Mutating a nanobody against a bacterial YhcH/YjgK/YiaL family protein

The target is a bacterial YhcH/YjgK/YiaL family protein: MIIDNLKNAKLYYNLNDRMARAFKFLDERDLAKLEVGKHEIEVDNIYASVEEYQTKPKEEGRWEGHRKYLDIQYMIKGQELMGCTDLAGMKVIEEYSQEKDILFLEGEGNFFTIKAGNFAIFMPQDIHMPCRAVDQAESVKKVVVKVKL

Starting nanobody: QVQLVESGGGSVQAGGSLRLSCAASGKISSIDAMGWFRQAPGKEREGVAALIVDTGPPYYADSVKGRFTVSLDNAKNTVYLQMNSLKPEDTALYYCAANYRAGSFALETEYYYYWGQGTQVTVSA

Co-folded model of the target and the binder:
Amino acid sequence: MIIDNLKNAKLYYNLNDRMARAFKFLDERDLAKLEVGKHEIEVDNIYASVEEYQTKPKEEGRWEGHRKYLDIQYMIKGQELMGCTDLAGMKVIEEYSQEKDILFLEGEGNFFTIKAGNFAIFMPQDIHMPCRAVDQAESVKKVVVKVKL
Amino acid sequence: QVQLVESGGGSVQAGGSLRLSCAASGKISSIDAMGWFRQAPGKEREGVAALIVDTGPPYYADSVKGRFTVSLDNAKNTVYLQMNSLKPEDTALYYCAANYRAGSFALETEYYYYWGQGTQVTVSA
């Protein structure tokens, strides 16, 4: 898991060219005006999902993992808690779906507040639980950039 | 796990009405969105109506606006689709779907994780 401000995104460009392209997509736009929905950045390899929702208590969340794509989760407006842990000590409760690139797990992990202007990077080994309320439910706008490994 | 069971399908003449029900069971506390989808013979599955639990107005496909109404009974974890002024073009297998988080993809099939088995609606001319 990496947490940083978008102004520091170039520190992560050398992870691969697709991450550099993903961060340039975020830098080159007025994200507050970006339409909710799916945006193709590179067909089959990079897409962005722009979402608006209310955060919910940690107790209502589920731990998730991915195998094909990593996540760059950038907070456009508001804030949320994002949990992160490794696979060790986790129990798989729903097996990996090839179609959805997701599995669900239960267990424990650490939670971090992600505020507007910041992002979190989740690699495939980073089991995470996003969309959690800091104190009480609040509205957020977030973009999740999926980058194929 | 979440299970979805549809009911209320059947045959009706054009201009008639049907009400579909979808009961959700299992780990439903994690479900934030529920919707109705349909697949006519030879066509791709398409979104019909959806709602986000506890927020905002429902979403409708343009082809059903003003004729169909989606609603949720939170106490029974059941979503309904009231279908009025039915047309032969509404003939399809109707699916209930649910997702573990709310999003603005309410009518997109690719964002729904849980699916029911479907219930047939047939509208005669």

All structures here are predicted, and every binding outcome is calculated from them rather than measured.

1. Y112F lowers predicted affinity. Binder Tyr112, in CDR3, makes a backbone hydrogen bond with target Lys100, but the mutant cannot be placed reliably on the target. Phenylalanine lacks only the side-chain hydroxyl, so that bond does not explain the loss.

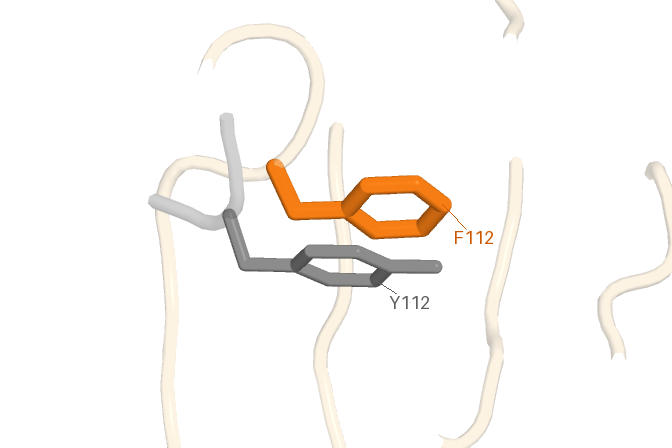
Y112F, with the old side chain gray and the new one orange; target residues, blue in other close-ups, are too distant to be drawn. The close-ups each come from a single predicted structure, whose polar contacts are dashed; the discussion ignores those that don't recur across predictions.

2. Y100W with Y111N is disfavored by the calculation. Binder Tyr100 rests on the hydrophobic target residues Ile102 and Phe104, while Tyr111 only grazes target Lys38 and Ser49. The mutant has no dependable binding mode. Tryptophan may be too bulky for the patch, though the two mutations are not separated.

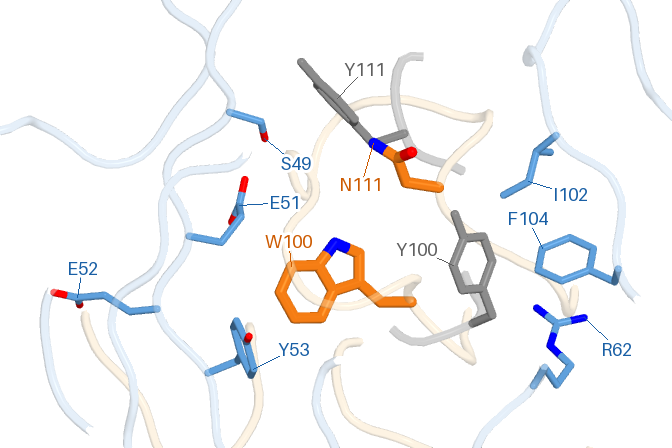
Y100W and Y111N, with target residues including Ser49, Glu51, Ile102 and Phe104.

3. With Y111Q and Y114K, predicted binding is reduced. Binder Tyr114 hydrogen-bonds to target Arg62 and Glu94 and lies against the latter. Lysine might pair with the glutamate, but it lacks the ring and would bring positive charge near the arginine. This is only an inference, since the mutant complex is uncertain.

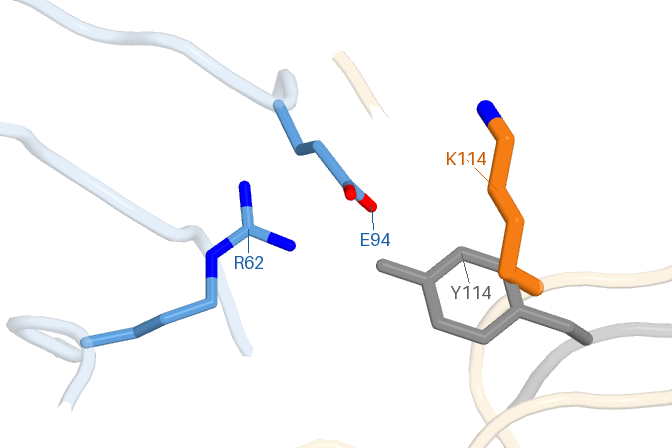
Y114K beside target Arg62 and Glu94.

4. P57T with Y111E leaves predicted binding essentially unchanged. Binder position 57 makes no lasting contact as either residue, and Glu111 gives up the tyrosine's faint touch on target Lys38 and Ser49. Elsewhere, binder Asp54 gains a salt bridge to target Lys56. The ring at 111 appears dispensable, which casts suspicion on the accompanying mutations in trials 2 and 3. The starting nanobody remains the best design so far.

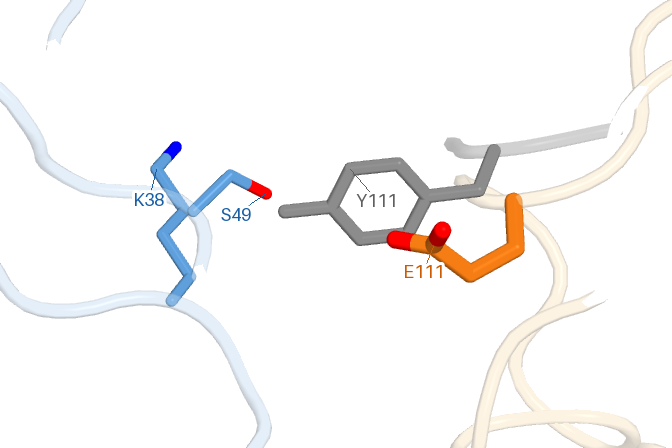
Y111E near target Lys38 and Ser49.

5. The calculation disfavors S104L with Y113F. Binder Ser104 lies against target Val36, while Tyr113 sits on target Lys100, Ile102 and Phe104 and hydrogen-bonds to Glu94. Leucine adds bulk at the first site and phenylalanine removes the hydroxyl at the second. No trustworthy complex emerges, and either change could be responsible.

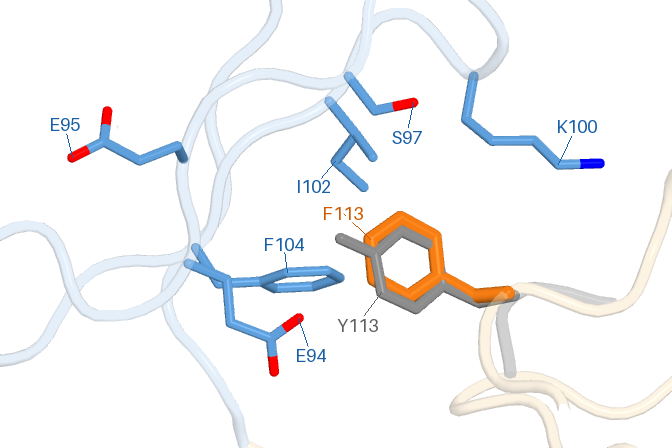
Y113F among target Glu94, Lys100, Ile102 and Phe104.

6. S30F with G103R improves predicted binding, and both are carried forward. Binder Phe30 keeps the serine's contact with target Arg62, offering a broad ring of the kind that suits a guanidinium group. Binder Gly103 only brushes target Glu52, whereas Arg103 forms a salt bridge with target Glu51, and neighboring Ser104 now settles against target Glu52. The gain belongs to the pair.

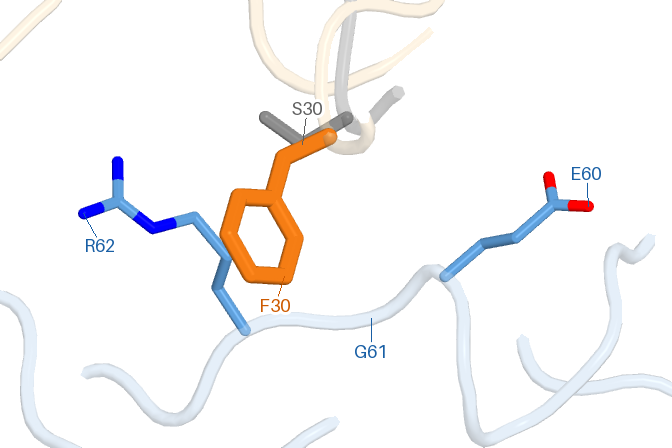
S30F beside target Glu60, Gly61 and Arg62.

7. T109L with Y113W gives lower predicted affinity than the best design so far. Binder Leu109 loses the threonine's marginal contact with target Lys100. Trp113 retains the tyrosine's packing partners and its hydrogen bond to target Glu94, and also reaches target Ser97. These contacts offer no clear reason for the decline.

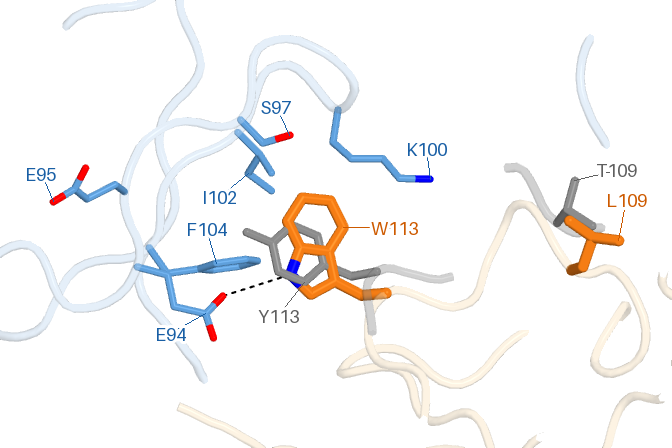
Y113W and T109L, with target Glu94, Ser97, Lys100, Ile102 and Phe104.

8. F30N reduces predicted binding. Binder Asn30 still touches Arg62 in a target loop, so the nature of the contact seems to matter. A small amide probably cannot match the broad packing or cation–π attraction available to a ring. This single mutation supports a role for Phe30 in the gain of trial 6.

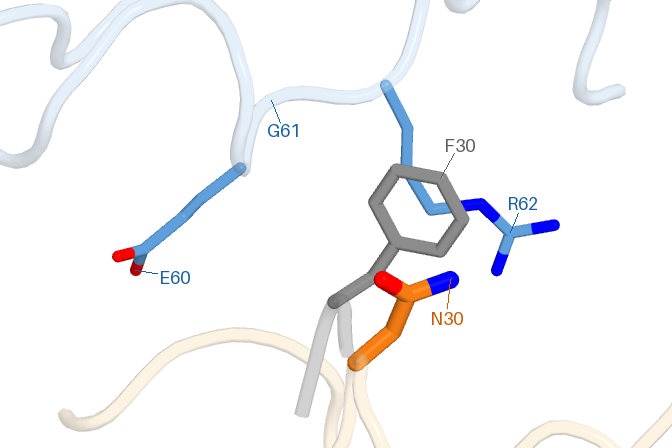
F30N beside target Glu60, Gly61 and Arg62.

9. After T109S and Y111R, predicted affinity is about the same, and neither is kept. Binder Ser109 loses a faint contact with target Lys100. Arg111 does more than the tyrosine, hydrogen-bonding to target Ser49 and forming a salt bridge with Glu51. Binder Arg103 also replaces Phe105 in packing against that glutamate. Because Arg103 already pairs with it, another positive partner may add little.

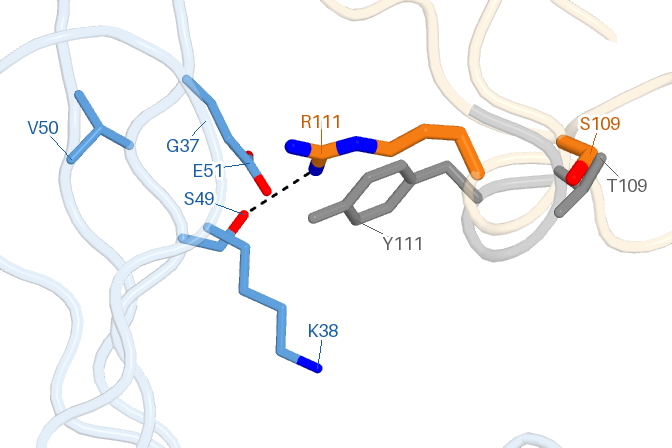
Y111R and T109S, with target Lys38, Ser49 and Glu51.

10. K27F with Y113W is strongly disfavored by the calculation. Binder Lys27 has no persistent contact in the best design so far, although it pairs with target Glu106 in the starting complex. Tyr113 covers target Lys100, Ile102 and Phe104. The mutant cannot be positioned with confidence, leaving the size of the loss unexplained.

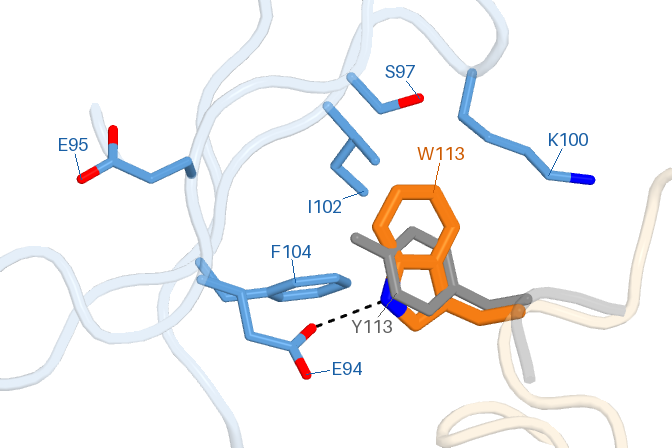
Y113W with target Glu94, Lys100, Ile102 and Phe104.

11. Y113W alone lowers predicted affinity. Binder Trp113 still lies on target Lys100, Ile102 and Phe104, but here lacks the hydrogen bond to Glu94. That bond survives in trial 7, which also fares worse, so a poorer fit of the larger ring is the more consistent inference. The steeper fall in trial 10 suggests an added cost from K27F.

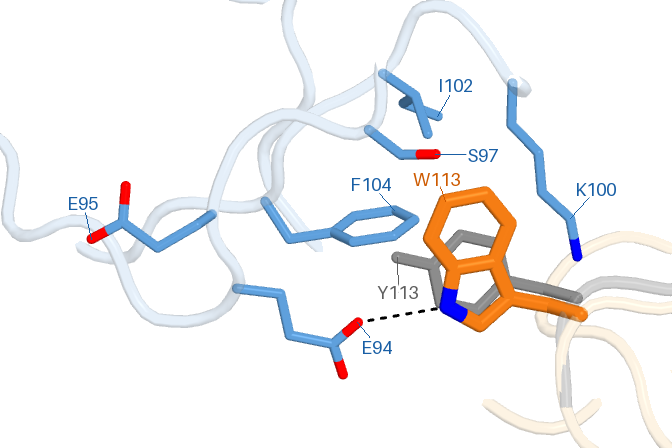
Y113W alone, beside target Glu94, Ser97, Lys100, Ile102 and Phe104.

12. R101K makes no appreciable difference to predicted binding and is not retained. Either side chain at binder position 101 leans on target Cys131, and both are long and positive, which may explain their equivalence. Binder Tyr113 loses its hydrogen bond to target Glu94 at no evident cost.

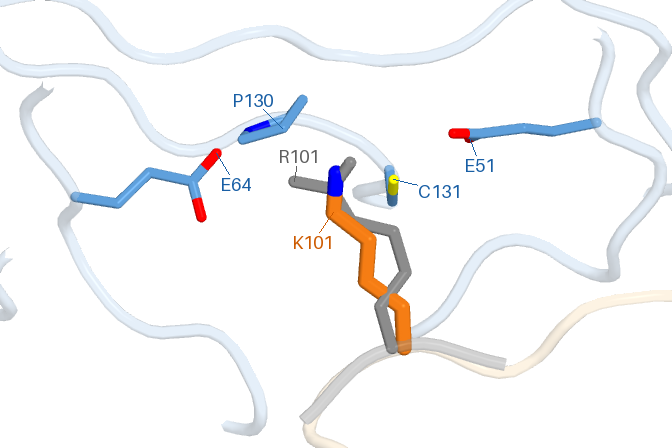
R101K near target Glu51, Glu64, Pro130 and Cys131.

13. S29Y is favored by the calculation and joins the best design so far. Binder Ser29 has no stable partner, whereas Tyr29 reaches target Glu60 and Arg62. With Phe30 beside it, CDR1 now presents adjacent rings to this region, and the added packing is the likely benefit. The bond between binder Tyr113 and target Glu94 again disappears, so it seems inessential.

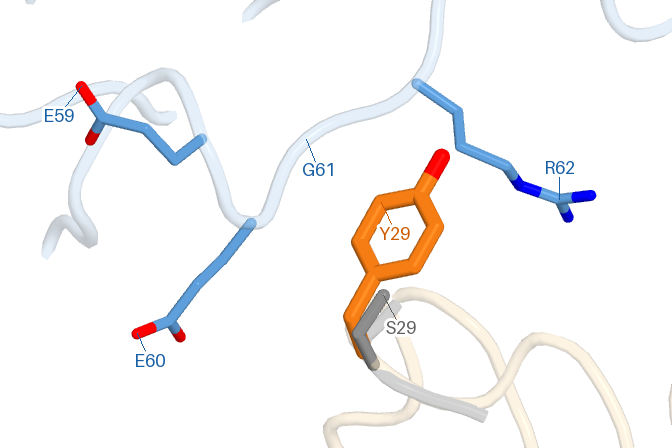
S29Y with target Glu59, Glu60, Gly61 and Arg62.

14. With Y100L and S104T, predicted affinity is much lower. Binder Tyr100 covers target Ile102 and Phe104, while Ser104 at this stage only skims target Val36 and Glu52. The mutant yields no reliable complex. Together with trial 2, this suggests that the patch prefers tyrosine's shape to hydrophobic bulk alone, but the threonine may also contribute.

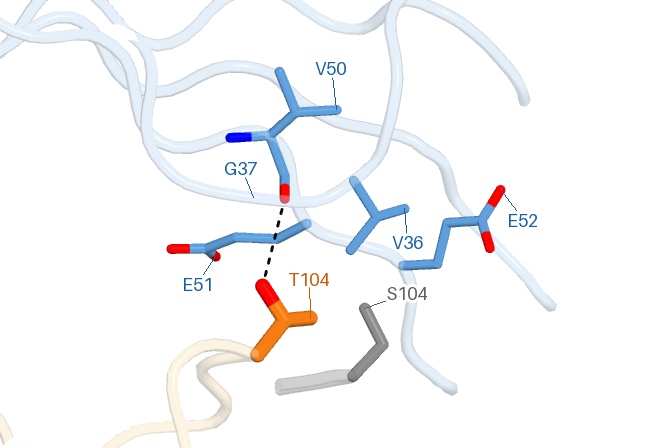
S104T near target Val36, Glu51 and Glu52.

15. I52R with A102P raises predicted affinity, and both are kept. Binder Ala102 scarcely reaches target Tyr53, but Pro102 nestles against target Tyr53, Lys56 and Cys131. Binder Arg52 lightly touches target Glu52 and Tyr53, where isoleucine has no regular contact. Binder Ser104 also gains a hydrogen bond to the backbone of target Glu52. Proline plausibly adds packing and stiffens CDR3, though its share is not isolated.

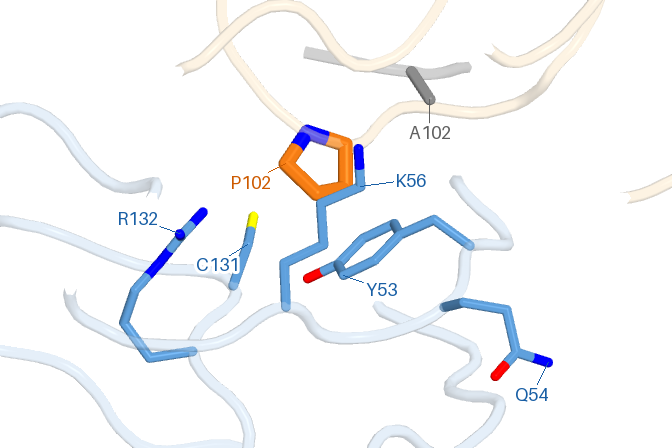
A102P among target Tyr53, Lys56 and Cys131.

16. Y29R with F30A sharply reduces predicted binding. Binder Arg29 makes only glancing contact with target Glu60 despite their opposite charges, and loses the tyrosine's packing on target Arg62. Ala30 still meets that arginine, but with just a methyl group. The lost aromatic surface is the probable cause, and a restored bond from binder Tyr113 to target Glu94 does not compensate.

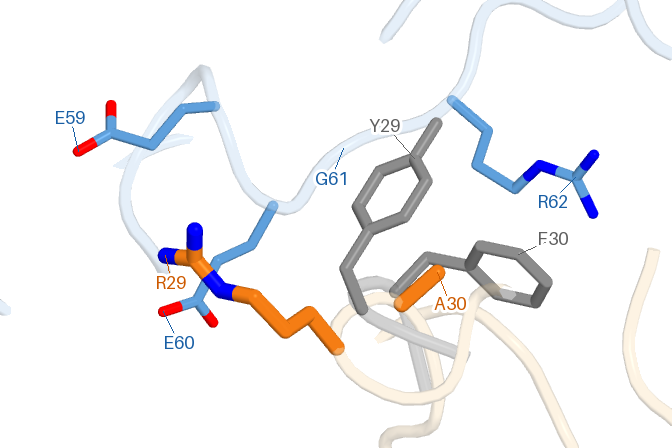
Y29R and F30A beside target Glu59, Glu60, Gly61 and Arg62.

17. F105L improves predicted binding and is carried forward. Binder Phe105 by now only grazes target Glu52, and Leu105 has no consistent target contact. The contacts do not account for the gain, although a smaller side chain might let CDR3 settle more easily.

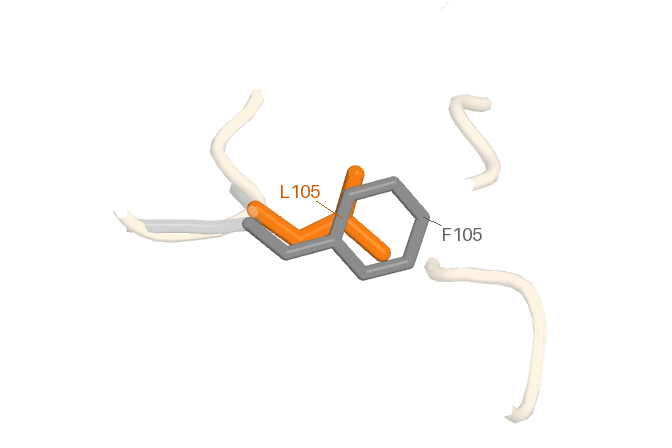
F105L, with no target residue near enough to be drawn.

18. D32G with S104T gives much lower predicted affinity. Binder Asp32 lies against target Lys56 and forms a salt bridge with it, whereas glycine hardly reaches it. Thr104 preserves the serine's hydrogen bonds to the backbone of target Glu52 and adds packing on target Val36 and Glu51, while binder Arg101 gains a salt bridge to target Glu64. The missing aspartate is the likelier culprit, but S104T also features in the large loss of trial 14 and cannot be cleared.

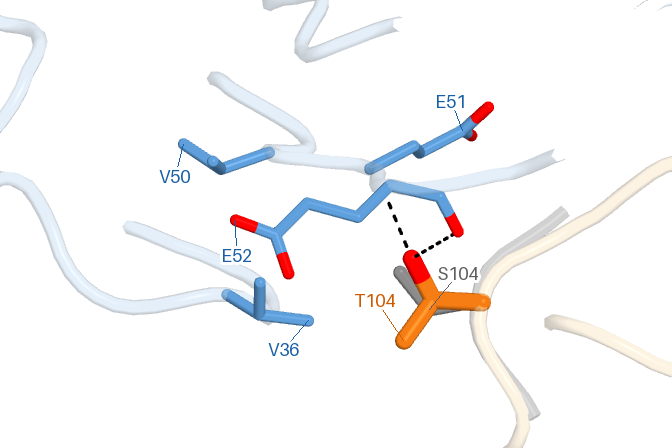
S104T with target Val36, Val50, Glu51 and Glu52.

The best design overall comes from trial 17 and carries S29Y, S30F, I52R, A102P, G103R and F105L. Its interface is modelled with confidence, and its predicted binding is greatly improved over the start.

Final nanobody: QVQLVESGGGSVQAGGSLRLSCAASGKIYFIDAMGWFRQAPGKEREGVAALRVDTGPPYYADSVKGRFTVSLDNAKNTVYLQMNSLKPEDTALYYCAANYRPRSLALETEYYYYWGQGTQVTVSA

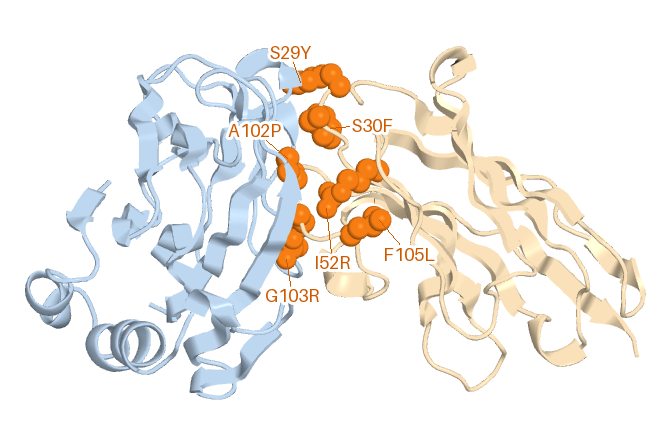
The whole final complex, with the target pale blue, the binder pale orange and side chains that differ from the start as orange spheres.

Against this target, the predictions favor aromatic side chains at two sites. Binder Tyr29 and Phe30 cover the region of target Glu60 and Arg62, while binder Tyr100 and Tyr113 share target Ile102 and Phe104. Binder Tyr114 adds hydrogen bonds to target Arg62 and Glu94.

The favored design also complements the target's charges: binder Asp32 and Asp54 pair with target Lys56, and binder Arg101 and Arg103 with target Glu51, although lysine serves about as well at 101 when tried. Binder Lys27 pairs with target Glu106. A compact proline at binder position 102 fits against target Tyr53, Lys56 and Cys131, and binder Arg52 and Ser104 hydrogen-bond to the backbone of target Glu52. Leucine is preferred to phenylalanine at binder position 105, and position 111 appears tolerant of either charge.

The clearest binder changes to avoid, each disfavored by the calculation on its own, are Y113W, Y112F and F30N. Replacing Lys27, Asp32, Tyr100 or Tyr114, or enlarging Ser104, is also disfavored, though that evidence comes only from paired mutations.